A protein surface that mixes exposed leucine and tyrosine side chains with acidic and basic groups poses a double problem: a binder must cover nonpolar atoms while finding partners for the polar ones it takes away from water. The target here is a MarR family transcriptional regulator from Streptomyces, and the binder is a nanobody. All structures and outcomes are computed rather than measured, with the effect of each change inferred from the predicted interface.

Target sequence: MTGSASSQRAALENAVRLYGGYWDTVRGLHTLRDAGHEPQQKHTRRILRGLANDGLLVKVEDRPVRYRAVRTD

Starting nanobody: QLQLVESGGGLVQAGGSMRLSCAASGSSADYGTGWHRQAPGKQRELVAAIDGKISNADDSVKGRFTISRDNTKNTVYLQMNSLKVEDTAVYYCAREDFHPFLFKRYWGQGTQVTVSS

Numbering is sequential along each chain and follows no antibody scheme. Residues belong to the binder unless assigned to the target.

Round 1 changes D to G at position 51, D to E at position 58 and R to N at position 105. If these changes go ahead, the starting design is predicted to remain the better binder. Originally, D51 in CDR2 lies near target Y19, D58 hydrogen-bonds to target N14, and R105 in CDR3 forms a salt bridge with target D34, though close to the like charge of target R27. The variant cannot be placed reliably, so the cause is unresolved.

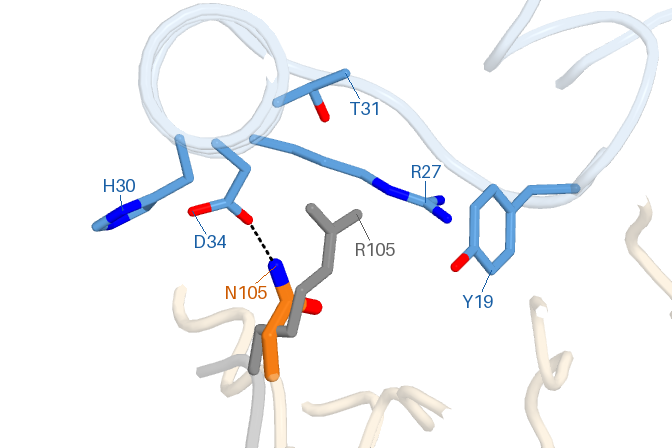
R to N at position 105 near target R27, H30 and D34, with the old side chain gray, the new one orange and target residues blue. Throughout, dashed lines are the polar contacts of just the one model drawn; the text counts only contacts that most of the models share.

Round 2 changes A to W at positions 49 and 57, both in CDR2. Put simply, the binder is expected to stick less tightly. A49 rests against target L18 and Y19, while A57 grazes that same leucine. Two indole rings may not fit here, although no dependable pose emerges to confirm this.

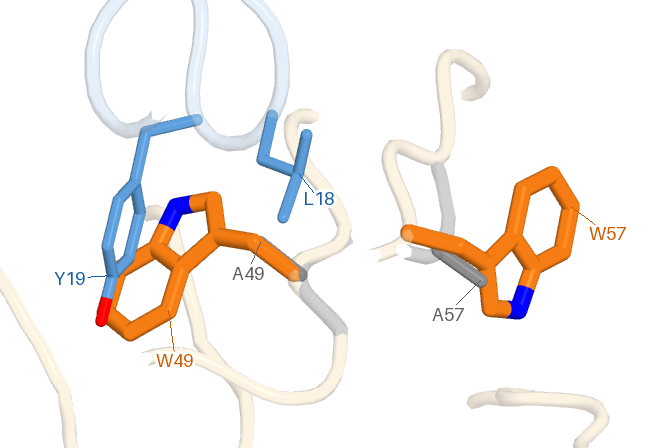
A to W at positions 49 and 57, overlaid on the earlier pose beside target L18 and Y19.

Round 3 makes two changes in CDR3: F to Y at position 98 and F to V at position 103. The predicted outcome is an improvement, and both are kept. F98 has no steady partner, whereas Y98 lies against target R27. V103 gives up the phenylalanine's packing with target R27 and H30, perhaps leaving the arginine free for the tyrosine. Elsewhere, the backbones of G34 and L46 gain hydrogen bonds to target Y19 and N14, respectively, while H36 loses its bond to target Y19.

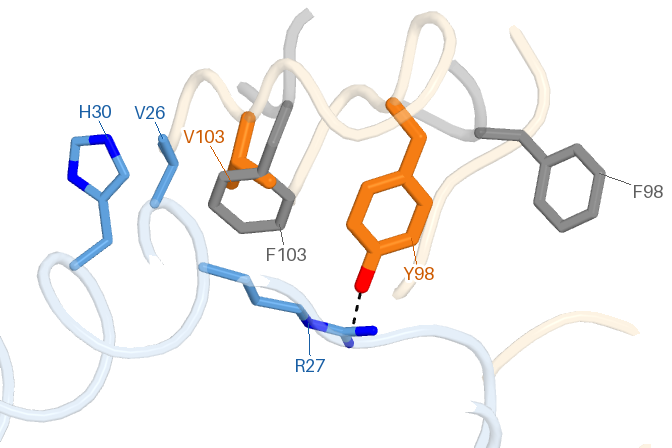
F to Y at position 98 and F to V at position 103, with target V26, R27 and H30.

In round 4, changing I to Y at position 54 and N to Y at position 56 appears strongly detrimental to predicted binding. In CDR2, I54 contacts target R71, and N56 both touches target L18 and hydrogen-bonds to its backbone. The variant has no convincing pose; a long phenol probably cannot reproduce the short amide's bond.

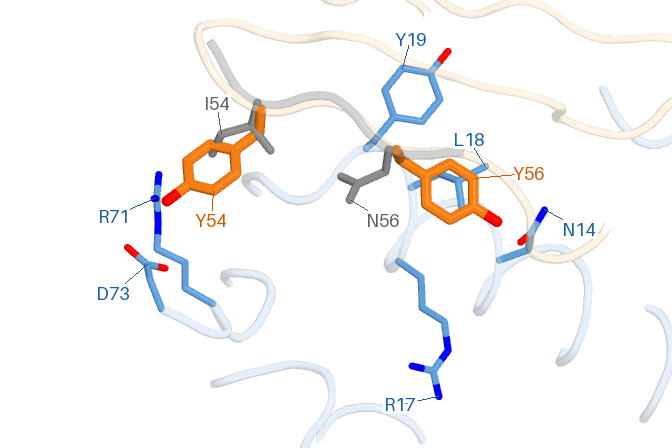
I to Y at position 54 and N to Y at position 56, overlaid on the earlier pose near target R17, L18 and R71.

With T to M at position 33 and N to G at position 56, in round 5, modelled binding appears greatly diminished. T33 in CDR1 only brushes target Y19. Glycine removes the side chain that engages target L18, again suggesting that N56 matters, but the methionine may contribute and the new arrangement is uncertain.

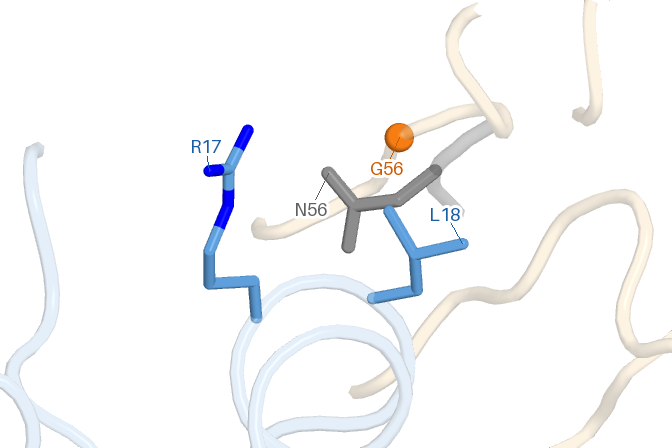
N to G at position 56, with target R17 and L18.

Round 6 changes F to G at position 101 in CDR3. Once this is done, the best design so far is predicted to be outperformed, and the glycine is retained. F101 lies against target Y22, W23, D24 and R66; G101 instead hydrogen-bonds through its backbone to target D24. E96, P100 and V103 gain packing with target R27, R66 and V26, respectively. Losing the ring plausibly lets a more flexible loop settle closer.

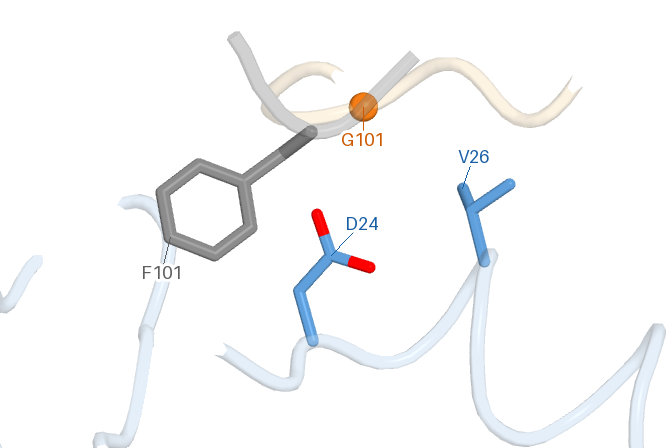
F to G at position 101 near target D24 and V26, with the old binder overlaid on the new pose.

In round 7, A to Y at position 49 is expected to make the binder stick far less tightly. The alanine methyl group meets target L18 and Y19, and no reliable complex is found with tyrosine in its place. This isolated change, consistent with round 2, suggests there is no room for a ring.

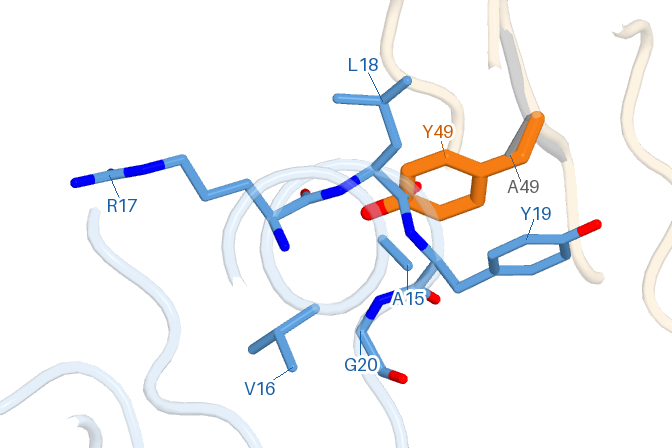
A to Y at position 49, overlaid on the earlier pose beside target A15, L18 and Y19.

Round 8 makes three changes: D to N at position 51, E to I at position 96 and R to T at position 105. The computed outcome is an improvement, and all are carried forward. N51 turns a marginal contact into a hydrogen bond with the backbone of target Y19; an amide can donate where a carboxylate cannot. In CDR3, I96 trades a salt bridge with target R27 for nonpolar contact with target Y19, to which H36 bonds again. T105 replaces the salt bridge to target D34 with hydrogen bonds to target H30 and D34. Together, these close contacts seem to outweigh the lost ion pairs.

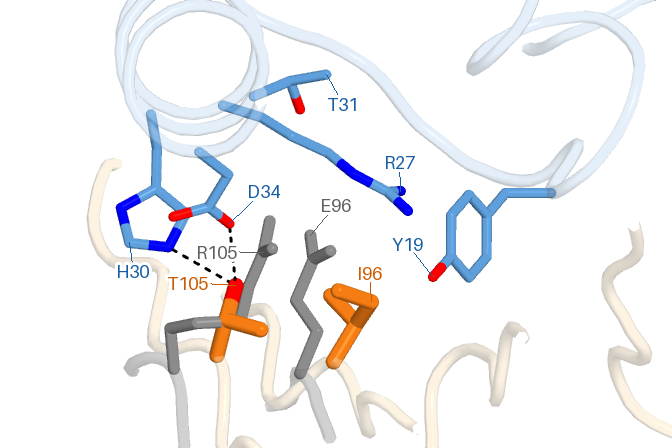
R to T at position 105 and E to I at position 96, with target Y19, R27, H30 and D34.

In round 9, changing G to P at position 32 and T to V at position 33 appears inconsequential for predicted binding. In CDR1, P32 meets target Y19 more fully than glycine does, while V33 stays as peripheral as threonine. Neither is adopted.

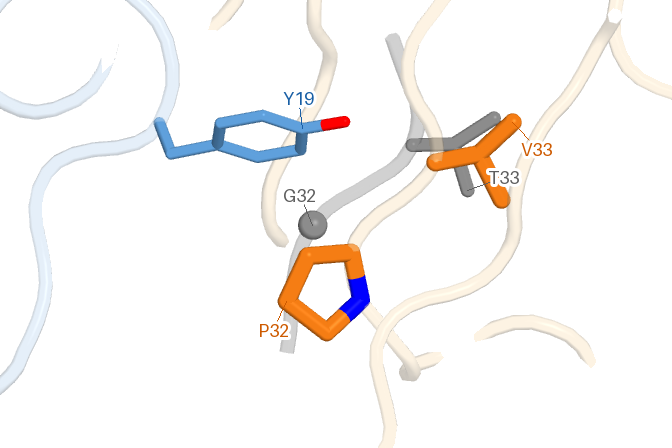
G to P at position 32 and T to V at position 33, with target Y19.

In the presence of S to A at position 55 and L to S at position 102, in round 10, modelled binding appears enhanced, and both are kept. Position 55 in CDR2 has no steady partner before or after, and position 102 in CDR3 still only skims target V26. The contacts do not explain the gain.

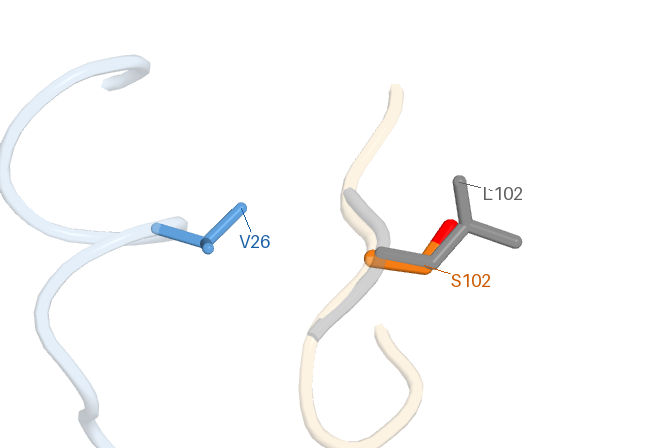
L to S at position 102, with target V26.

Round 11 changes G to P at position 32, K to E at position 53 and K to R at position 104. If these go ahead, the best design so far is predicted only to be matched, so it stands. P32 again meets target Y19, the charge reversal in CDR2 finds no lasting partner, and position 104 in CDR3 stays at the edge of target H30.

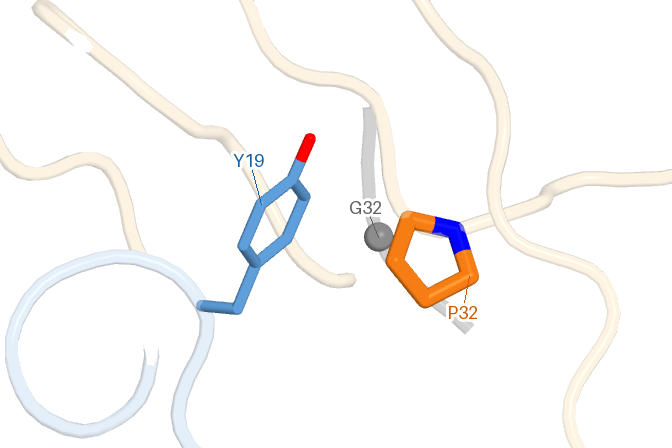
G to P at position 32, with target Y19.

Round 12 changes T to E at position 33 and P to N at position 100. In short, the binder is expected to hold far less tightly. N100 loses the proline's contact with target R66, and the bond from G101 to target D24 disappears, suggesting that proline shapes CDR3. E33 remains marginal to target Y19, though its charge may also be costly.

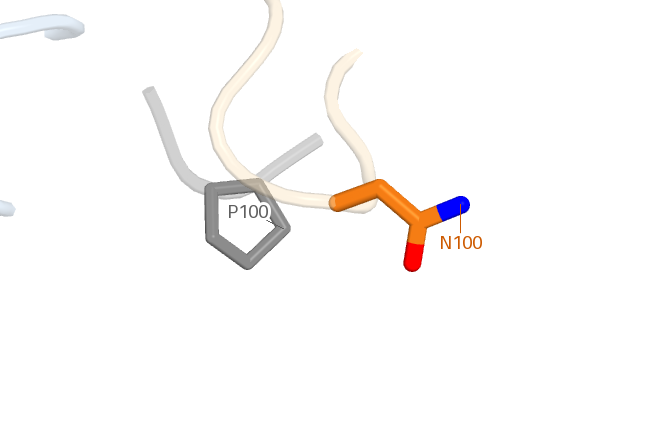
P to N at position 100, with the old binder overlaid on the new pose.

Round 13 makes two changes: G to P at position 32 and I to V at position 96. Predicted binding is about the same, and neither is kept. Both new residues lie against target Y19, so valine seems able to fill isoleucine's role, at least alongside P32.

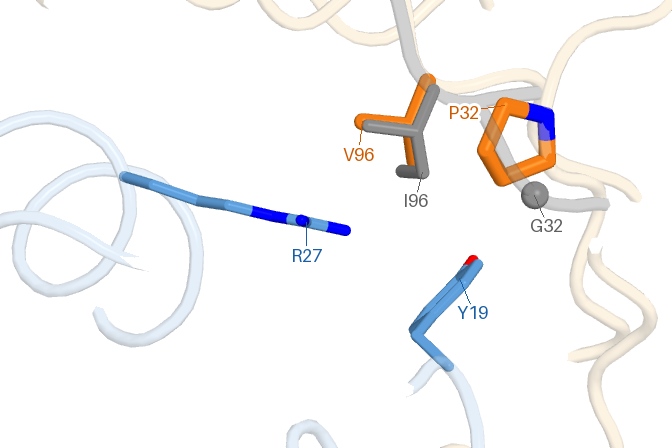
I to V at position 96 and G to P at position 32, with target Y19 and R27.

In round 14, changing G to N at position 32, I to P at position 96 and Y to W at position 98 appears detrimental to computed binding. By now Y98 contacts target Y22, D24 and R27 and hydrogen-bonds to the aspartate. W98, lacking the hydroxyl, keeps only target R27. P96 still meets target Y19, but N32 has no stable contact. G101 and T105 also lose backbone hydrogen bonds, hinting at a distorted CDR3.

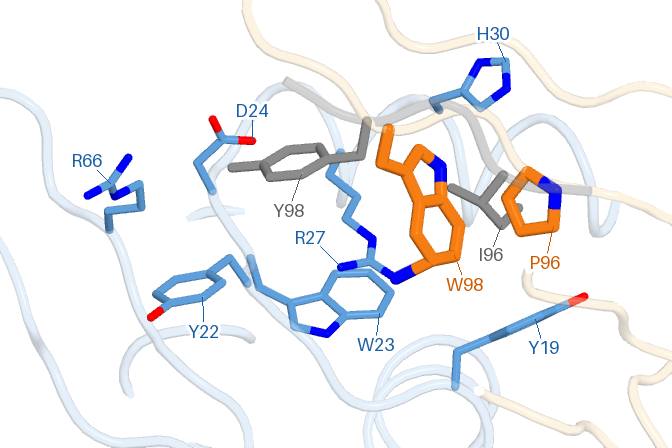
Y to W at position 98 and I to P at position 96, with target Y19, Y22, D24 and R27.

With S to L at position 28 and K to R at position 104, in round 15, predicted binding appears enhanced, and both are retained. Position 28 in CDR1 has no steady target contact either way, and R104 grazes target H30 as lysine does. The interface offers no evident reason.

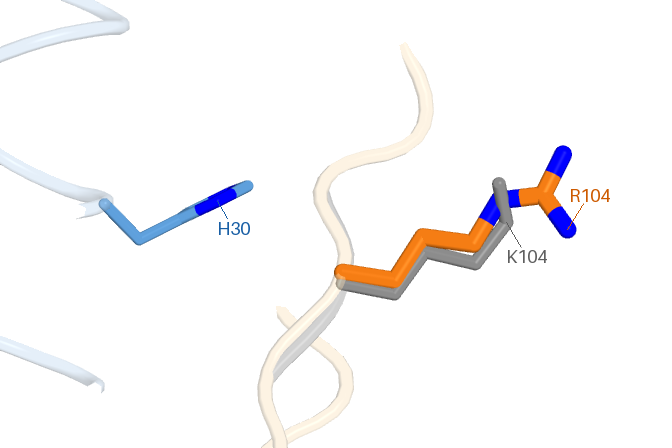
K to R at position 104, with target H30.

Round 16 changes G to F at position 32 and P to D at position 100. If both are made, the best design so far is expected to remain the better binder. F32 gains packing with target Y19, G21 and R27, but D100 loses target R66 despite their opposite charges. Backbone hydrogen bonds from G34, G101 and T105 also vanish, which the added aromatic contact apparently cannot offset.

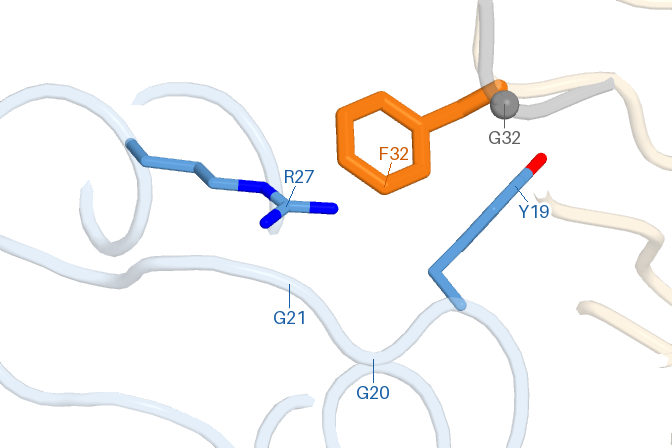
G to F at position 32, with target Y19, G20, G21 and R27.

Round 17 changes T to W at position 33 and N to W at position 56. Put simply, the binder is predicted to stick far less tightly. Bulky rings replace a threonine bordering target Y19 and the amide bonded to target L18. No trustworthy pose results, so crowding and loss of that bond are only likely explanations.

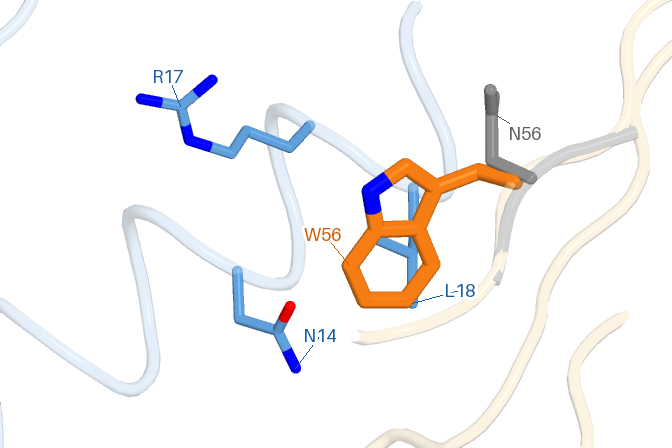
N to W at position 56, overlaid on the earlier pose near target N14, R17 and L18.

The best design overall emerges from round 15 and also carries the changes of rounds 3, 6, 8 and 10. Its interface is confidently modelled, and it is predicted to bind far better than the start.

Final nanobody: QLQLVESGGGLVQAGGSMRLSCAASGSLADYGTGWHRQAPGKQRELVAAINGKIANADDSVKGRFTISRDNTKNTVYLQMNSLKVEDTAVYYCARIDYHPGSVRTYWGQGTQVTVSS

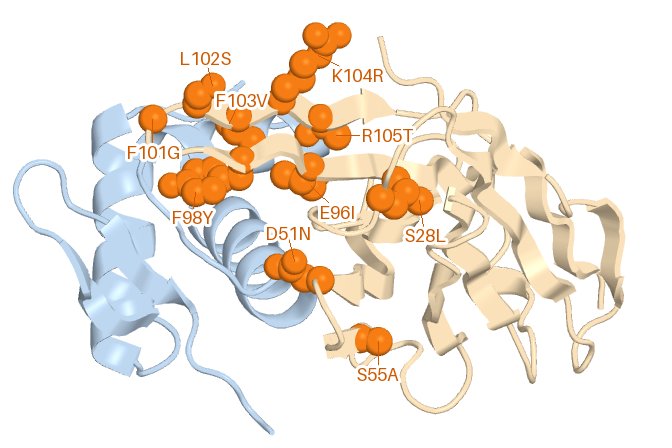
The final complex, with the target pale blue, the binder pale orange and side chains that differ from the start as orange spheres.

The predictions favor a binder that surrounds target L18 and Y19 with aliphatic side chains: framework L46, a small A49, and I or V at position 96. Hydrogen bonds from the G34 backbone, H36, N51 and N56 surround this patch, and D58 engages target N14. In CDR3, they favor a hydroxyl-bearing ring at 98 and glycine at 101 for target D24, proline at 100 against target R66, a compact V103 beside target V26, and a short, polar T105 for target H30 and D34.

They disfavor aromatic bulk at position 49 most clearly. Every variant replacing N56 or P100 also fares worse, although always alongside other changes. Across this site, they favor close fit and intact backbone hydrogen bonds over larger side chains added for extra contact.